Mutating a nanobody against a PemK/MazF family toxin

The target is a type II toxin-antitoxin system PemK/MazF family toxin from Agathobacter.

Target sequence: MKGGEMDKIFKLNKGDIIYVDLGHHSDSSVQSGKRPCVVVSCDTDNNINGNPIVNVCPCTTKYEKKKRRTHVLLREDDVEGYLMKASLILVEQLVPVDKKMIVGKTGRIISRDVMDRIDKAIQYRFALI

Starting nanobody, numbered sequentially along the chain: QVKLEESGGGSVQAGGSLRLSCAASGHISSYDAMGWFRQVPGKEREGVARIRFDDGKTWYADSVRDRFTISQDNAKNTVYLQMNSLKLEDTAIYYCTLMEADPEGIVVIPDVWGQGTQVTVSS

Structure prediction before any mutation:
Amino acid sequence: MKGGEMDKIFKLNKGDIIYVDLGHHSDSSVQSGKRPCVVVSCDTDNNINGNPIVNVCPCTTKYEKKKRRTHVLLREDDVEGYLMKASLILVEQLVPVDKKMIVGKTGRIISRDVMDRIDKAIQYRFALI
Amino acid sequence: QVKLEESGGGSVQAGGSLRLSCAASGHISSYDAMGWFRQVPGKEREGVARIRFDDGKTWYADSVRDRFTISQDNAKNTVYLQMNSLKLEDTAIYYCTLMEADPEGIVVIPDVWGQGTQVTVSS
Repeated sequence: MKGGEMDKIFKLNKGDIIYVDLGHHSDSSVQSGKRPCVVVSCDTDNNINGNPIVNVCPCTTKYEKKKRRTHVLLREDDVEGYLMKASLILVEQLVPVDKKMIVGKTGRIISRDVMDRIDKAIQYRFALI
Repeated sequence: QVKLEESGGGSVQAGGSLRLSCAASGHISSYDAMGWFRQVPGKEREGVARIRFDDGKTWYADSVRDRFTISQDNAKNTVYLQMNSLKLEDTAIYYCTLMEADPEGIVVIPDVWGQGTQVTVSS
């Protein structure tokens, strides 16, 4: 039964948390496989009819102990959605994904502070400030 | 093969209450959580409430917090959604789901869905 149509997304907003297949990256520090990601591309572009692409940053619990300016801590209280444990958003691993690779939405960031920190991390990563 | 059956939907006046039930048939021991979504036709399906099996921790959407209560009967593989102080905007098809955690345990992902049960709130 296809009761949920979970692979069908009506719209994607910046700050949405999605479960997506990032593909395989053998012998690489680039995140691989199915994992939670935060949508970081803008709402207008994400939802243009016929646009297959969204930009995301992966989340992981397996991160360096040394803090990086491009790593943003995400706690359960920062999110509306399904249960999750604290994890790190890897903004330096910002990547395009095809919407067809999205398994489903699992939550949404509701903390303005976290969203601001993601924005600053992107600006830092790409020298936009 | 696990199947979910929702019941308890129906029509109620605003301010009233309903209790939804979702019974799982089959082995659910490989799942991590159970919960409820709702959908207004033409709109995106949205999470309502969920309960984590290992410790009973609950989560609620802000729109239903303090009005809805999710609970579990482990002996019957059943979860309930007690819906109090119902509002017009609670009108939707309510779906039950069984969810698995991702390998790192960061999120839970719906895997099995029920057929849905209609809740209609009138003034």

Every structure and binding outcome here comes from computer prediction, with nothing measured at the bench.

1. Q: P110, in the nanobody's CDR3, rests against Y82 in a target loop. What does P110L do? A: It is predicted to weaken binding, and the variant cannot be placed reliably on the target. Proline restricts the backbone, so it may hold CDR3 in a shape that leucine does not maintain. The starting sequence remains the working design.

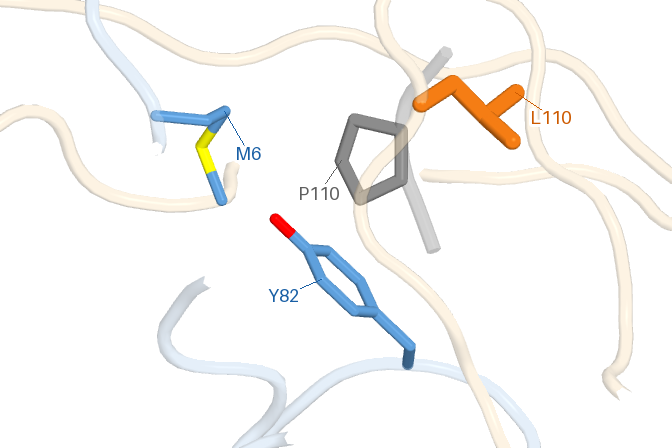
P110L near target M6 and Y82, with the variant laid onto the earlier pose; the old side chain is gray, the new one orange and target residues blue. Throughout, dashed lines are the polar contacts of just the one model drawn; a bond that most other predictions lack is treated as absent in the text.

2. Q: V107 in CDR3 lies against P36 and T106, both on target strands. How does V107G fare? A: It ranks worse and is dropped, with no dependable binding arrangement emerging. Glycine removes the side chain and loosens the backbone, probably costing both nonpolar contact and loop shape.

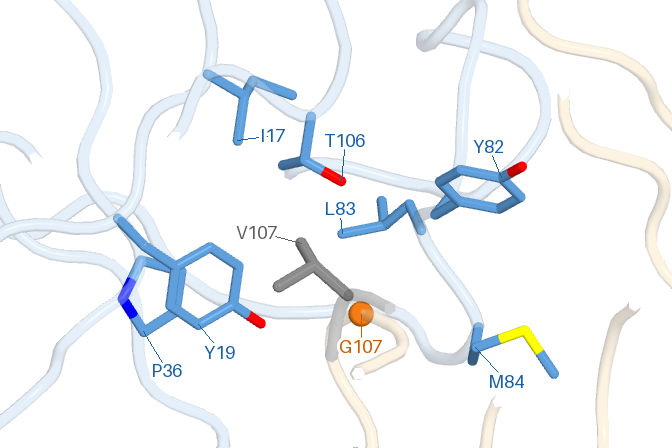
V107G among target residues including Y19, P36 and T106.

3. Q: W59 in CDR2 leans on the target loop at E80 and G81. What follows from W59N? A: Predicted affinity is higher, and this becomes the working design. N59 still touches target G81 and now hydrogen bonds to the backbone of target V79 and G81, while binder D62 gains a backbone hydrogen bond to target E80. Exposed loop backbone seems to suit a smaller, polar partner better than a bulky tryptophan.

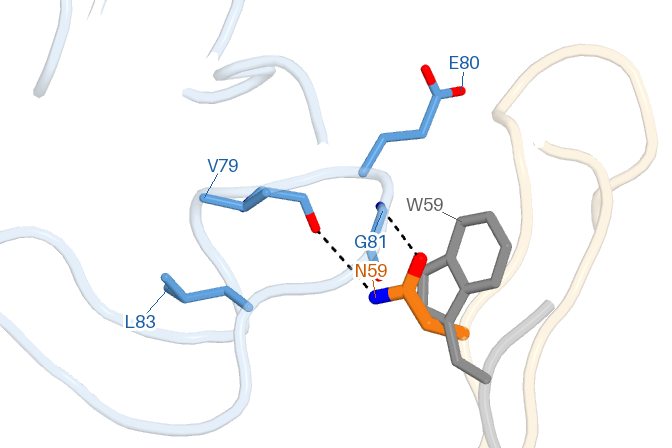
W59N beside target V79, E80, G81 and L83.

4. Q: D54, also in CDR2, has no lasting contact with the target. Does D54S matter? A: The variant ranks better and is carried forward. S54 makes no lasting contact either, and binder V107 loses a contact with target L83. The contacts do not explain the gain.

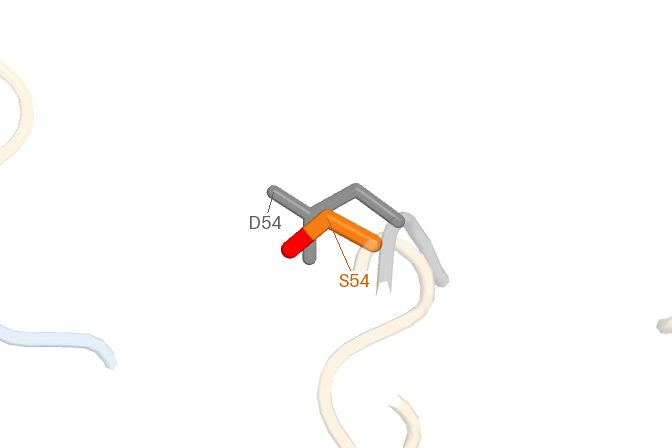
D54S, with no target residue close enough to be drawn.

5. Q: V108 in CDR3 only grazes target Y82 and T106 in the working design. What is the effect of V108Q? A: It is expected to reduce affinity, so valine stays. Q108 reaches target M84, but binder R52 loses its salt bridge to target E76 and its hydrogen bond to the M84 backbone, and binder N59 lets go of the target V79 backbone. In this sequence, the new contact may not repay the disturbance to CDR2.

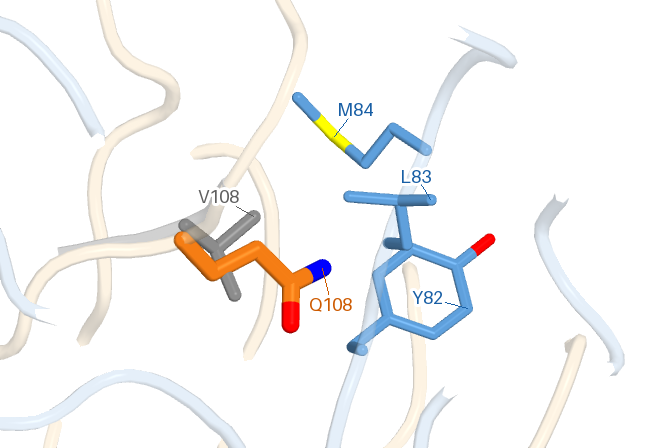
V108Q next to target Y82, L83 and M84.

6. Q: K57 in CDR2 forms salt bridges with target E76 and D77. E104 in CDR3 pairs with target R35, hydrogen bonds to T60 and T61, and touches K62, while CDR3's A101 and V112 make no regular contact. What comes of K57A + A101V + E104Y + V112I? A: The variant ranks far worse, has no trustworthy placement and is discarded. Losing the charge of E104 is a plausible cause, since tyrosine cannot form its salt bridge, but K57 loses its charge too, and no single mutation can be blamed.

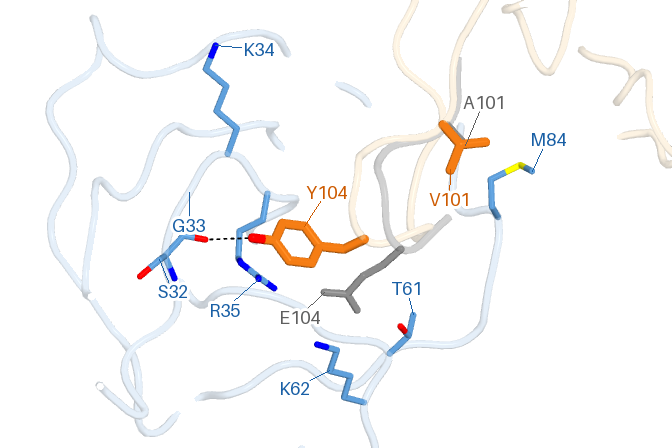
E104Y and A101V near target residues including R35, T61 and K62.

7. Q: I106 in CDR3 nestles among target P36, C59, T60, T61 and S87. How does I106T compare with the working design? A: Predicted affinity is much lower, the docking becomes uncertain, and isoleucine is retained. Threonine is also branched next to the backbone, but it is shorter and polar, so it probably fills this niche poorly.

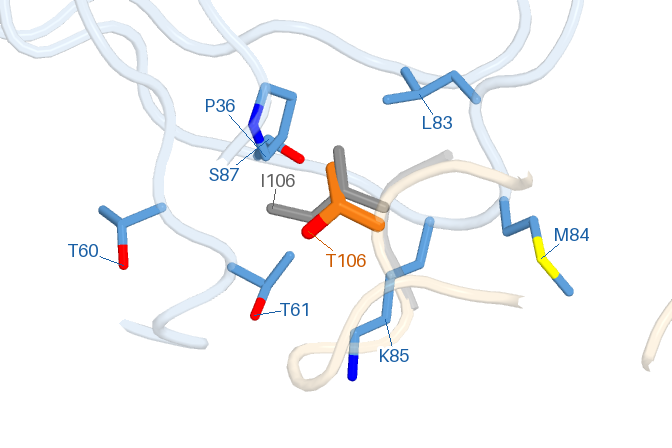
I106T amid target residues including P36, T60, T61 and S87.

8. Q: A33 in CDR1 has no consistent target contact, and N59 in CDR2 hydrogen bonds to the backbone of target V79 and G81. In CDR3, V108 brushes target Y82 and T106, and D111 brushes G3. What happens with A33V + N59W + V108P + D111P? A: The set is predicted to be highly damaging and is left behind, with no credible complex modelled. It undoes the gain of round 3, and two new prolines could distort CDR3, though these effects cannot be separated.

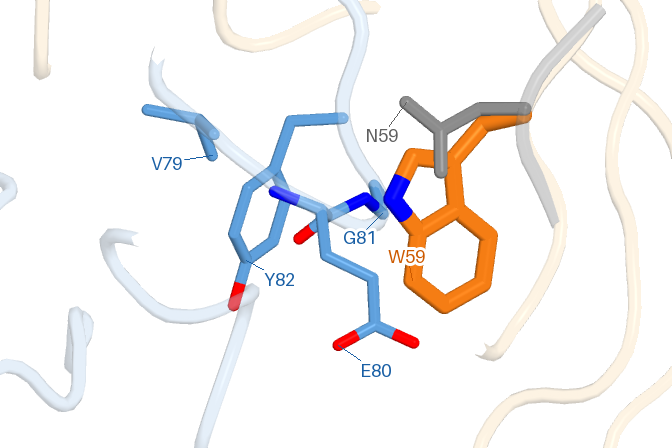
N59W near target V79, E80, G81 and Y82, with the variant laid onto the earlier pose.

9. Q: I109 in CDR3 sits against Y19 on a target strand. What does I109Q bring? A: It is predicted to weaken binding greatly and is not kept. The variant finds no settled position on the target. A branched hydrocarbon probably suits the tyrosine ring better than a flexible side chain with a polar amide.

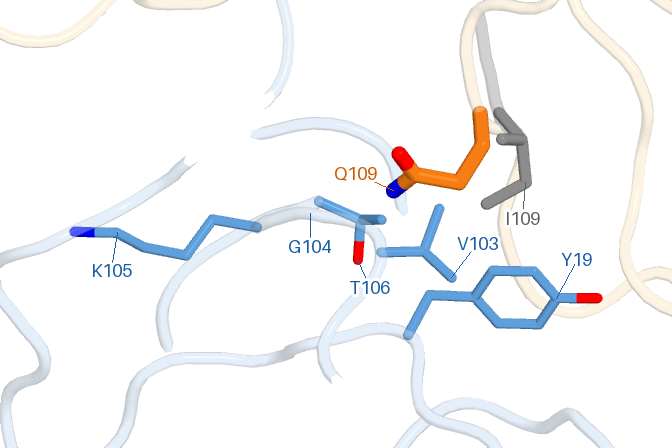
I109Q near target residues including Y19, V103 and T106.

10. Q: D102 in CDR3 also touches target Y19. What is the result of D102E? A: It ranks far worse, leaving the working design unchanged, and its placement is unreliable. The charge is the same and the side chain just one carbon longer, which suggests that the exact reach of aspartate matters, either against target Y19 or in shaping CDR3.

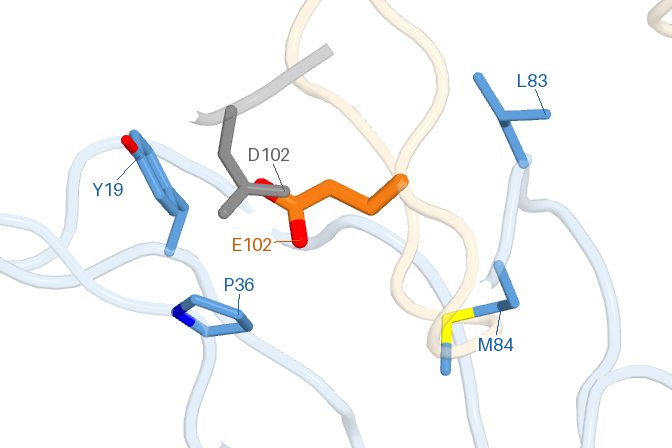
D102E near target Y19, P36, L83 and M84, with the variant laid onto the earlier pose.

11. Q: Binder I106 still occupies the niche of target P36, C59, T60, T61 and S87. How does I106L do? A: It is expected to reduce affinity sharply and is set aside, with no convincing bound structure. Leucine matches isoleucine in size and nonpolar character but branches one carbon further out. Together with round 7, this suggests that the niche selects for shape as well as hydrophobicity.

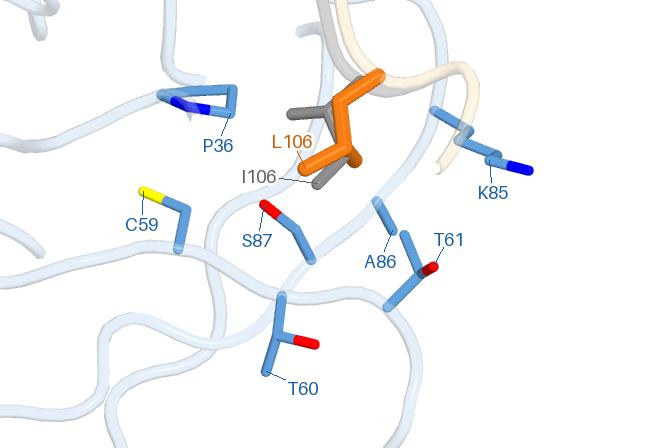
I106L among target residues including P36, C59, T60, T61 and S87.

12. Q: Within CDR3, D102 and I109 contact target Y19, G105 skims target M84 and K85, and V107 meets target P36 and T106. What is the outcome of D102L + G105L + V107I + I109L? A: Predicted affinity falls steeply, no binding mode stands out, and none of the four is adopted. All are nonpolar replacements, but added bulk and altered branching may spoil a closely fitted loop. Their individual shares are unknown.

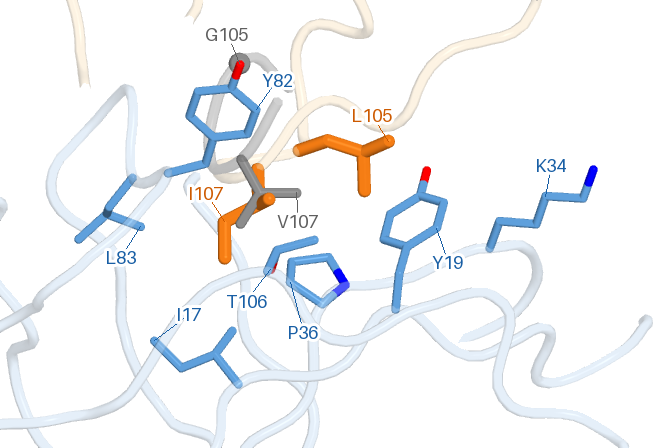
V107I and G105L near target residues including Y19, K34, P36 and T106.

13. Q: Binder D102 and I109 lie against target Y19, G105 lightly meets target M84 and K85, and P110 now has no persistent contact. Where does D102F + G105S + I109Y + P110V rank? A: It ranks far worse and is abandoned, its position on the target left unresolved. Two new aromatic rings might crowd target Y19, while replacing both a glycine and a proline might reshape CDR3. This round cannot distinguish those possibilities.

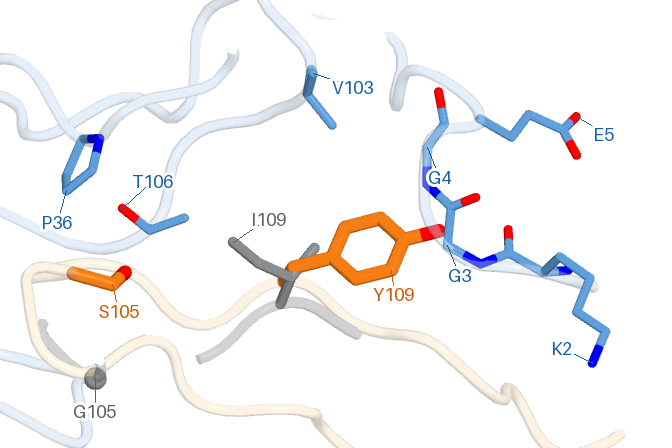
I109Y and G105S near target residues including G3, P36, V103 and T106, with the variant laid onto the earlier pose.

14. Q: F53 in CDR2 and M99 in CDR3 make no sustained target contact. Binder N59 hydrogen bonds to the backbone of target V79 and G81, and binder V108 grazes target Y82 and T106. What does F53L + N59H + M99L + V108Q do? A: The combination is predicted to strengthen binding greatly and becomes the working design. H59 keeps the hydrogen bond to target G81 and rests on Y82, Q108 lies against target Y82 and M84, and neither leucine makes a sustained contact. Binder I106 gains contact with target L83, and binder D111 forms a salt bridge with target K2. Binder R52 and K57 lose their salt bridges to target E76, and R52 also releases the M84 backbone. A closer fit around target Y82 to M84 may outweigh these losses, but no one mutation can take the credit. V108Q alone ranked worse in round 5, also with loss of the R52 contacts, so it either depends on its companions or is carried by them.

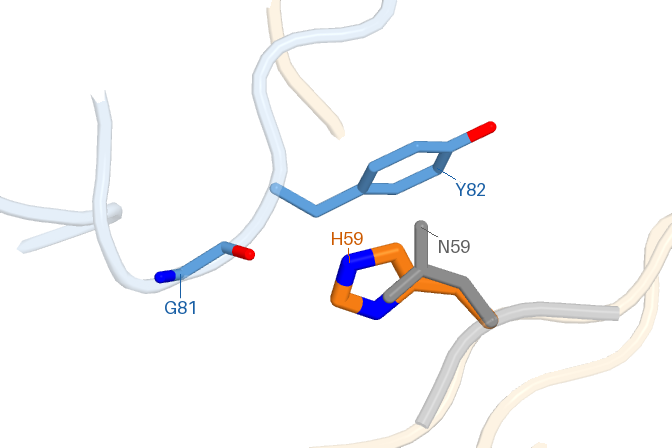
N59H beside target G81 and Y82, with the old binder laid onto the new pose.

15. Q: R50 in CDR2 lies against target Y82. How does R50S affect the working design? A: It ranks far worse, so arginine stays. S50 still touches target Y82, which also gains contact with binder F37 and hydrogen bonds to the backbone of binder W36 and A49. However, binder H59 loses target Y82, and the salt bridge from binder D111 to target K2 disappears. The tyrosine may shift into the space arginine leaves, gaining local contacts at the expense of the wider fit.

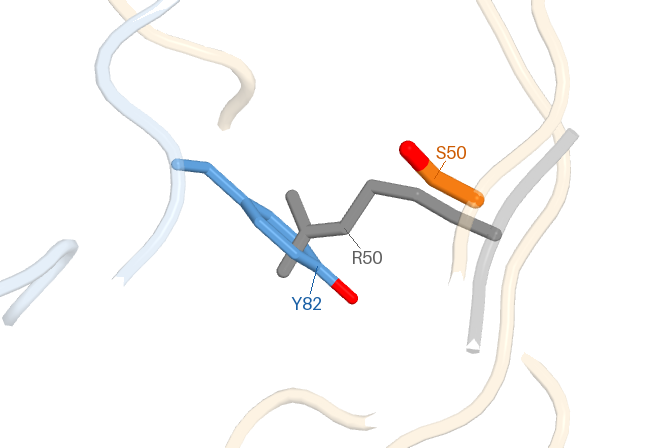
R50S next to target Y82.

16. Q: D102 in CDR3 continues to contact target Y19. What comes of D102S? A: It is expected to reduce affinity markedly and is rejected, with no reliable complex to inspect. Serine is small and polar but uncharged, whereas the glutamate of round 10 was charged but longer. The position seems to need both the length and the carboxylate of aspartate, although the contact with target Y19 does not reveal why.

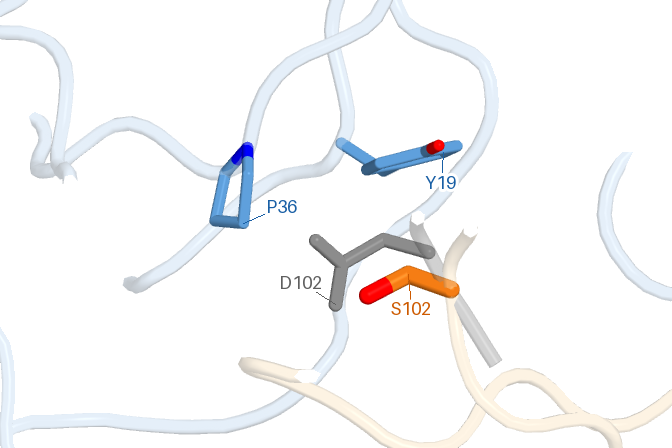
D102S near target Y19 and P36.

17. Q: Binder I106 now touches target P36, T60, T61, L83 and S87, and its backbone hydrogen bonds to that of target M84. What is the effect of I106D? A: The mutation is predicted to be severely damaging and is not taken up. The variant cannot be positioned with any certainty. Aspartate probably gives up the nonpolar fit while forcing a charge into a sheltered niche, where shedding water is costly.

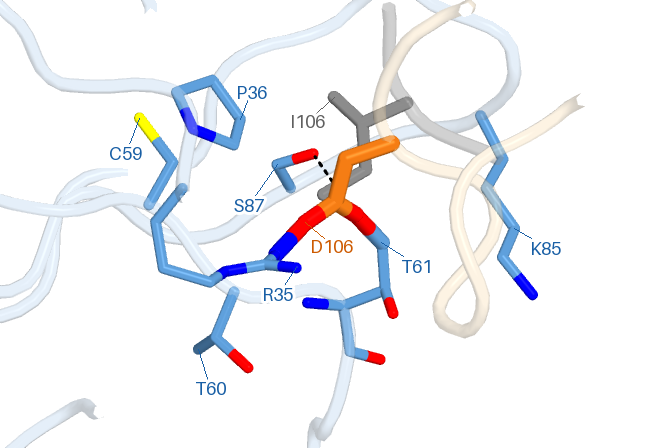
I106D among target residues including R35, P36, T60, T61 and S87.

18. Q: G105 in CDR3 makes only slight contact with target M84 and K85. How does G105K fare? A: Predicted affinity is far lower, no clear binding arrangement appears, and glycine remains. The loop may need a backbone turn or tight clearance that only glycine allows, which would also fit rounds 12 and 13. Positive charge near target K34, R35 and K85 could add repulsion.

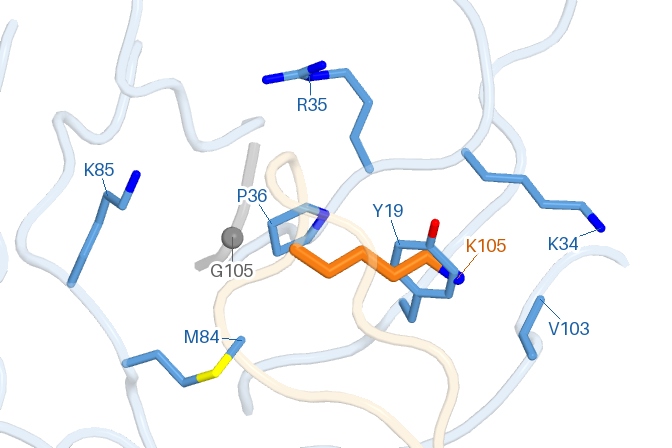
G105K near target residues including K34, R35, M84 and K85, with the variant laid onto the earlier pose.

The best design overall comes from round 14 and carries F53L + D54S + W59H + M99L + V108Q relative to the start. It ranks far better than the starting nanobody, and its interface is predicted with confidence.

Final sequence: QVKLEESGGGSVQAGGSLRLSCAASGHISSYDAMGWFRQVPGKEREGVARIRLSDGKTHYADSVRDRFTISQDNAKNTVYLQMNSLKLEDTAIYYCTLLEADPEGIVQIPDVWGQGTQVTVSS

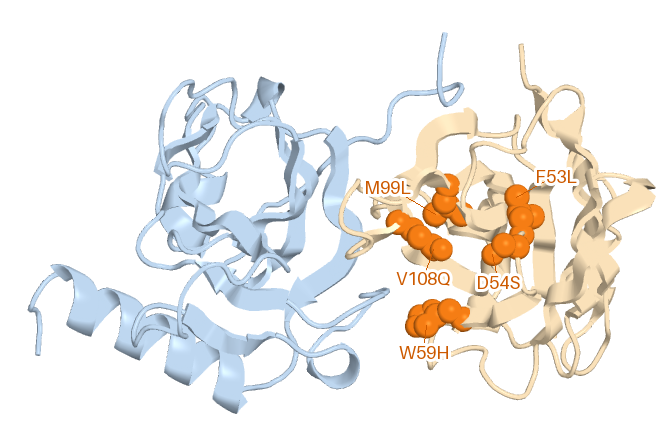
The whole final complex, with the target pale blue, the binder pale orange and side chains that differ from the start shown as orange spheres.

What does this target want from a binder? The predictions favor a precisely shaped CDR3. That means isoleucine at 106 for the niche around target P36, T60, T61 and S87, valine at 107 against target P36 and T106, and isoleucine at 109 and aspartate at 102 against target Y19. They also favor glycine at 105 and proline at 110, probably for loop shape. Binder E104 supplies an acid for target R35 and hydrogen bonds to T60 and T61, though it is never mutated alone.

At the target loop around G81 and Y82, the predictions favor a long arginine at binder position 50 and a modest polar side chain at 59 that can hydrogen bond to backbone. Q108 and H59 are supported only as part of their combination. In the final model, the framework adds salt bridges from E44 to target K105 and from R45 to target E5, neither tested by mutation, and CDR3's D111 pairs with target K2.

The changes to avoid are shortening R50 to serine and altering the size, branching or charge of the core CDR3 residues. Even swaps as mild as D102E and I106L are predicted to weaken binding greatly.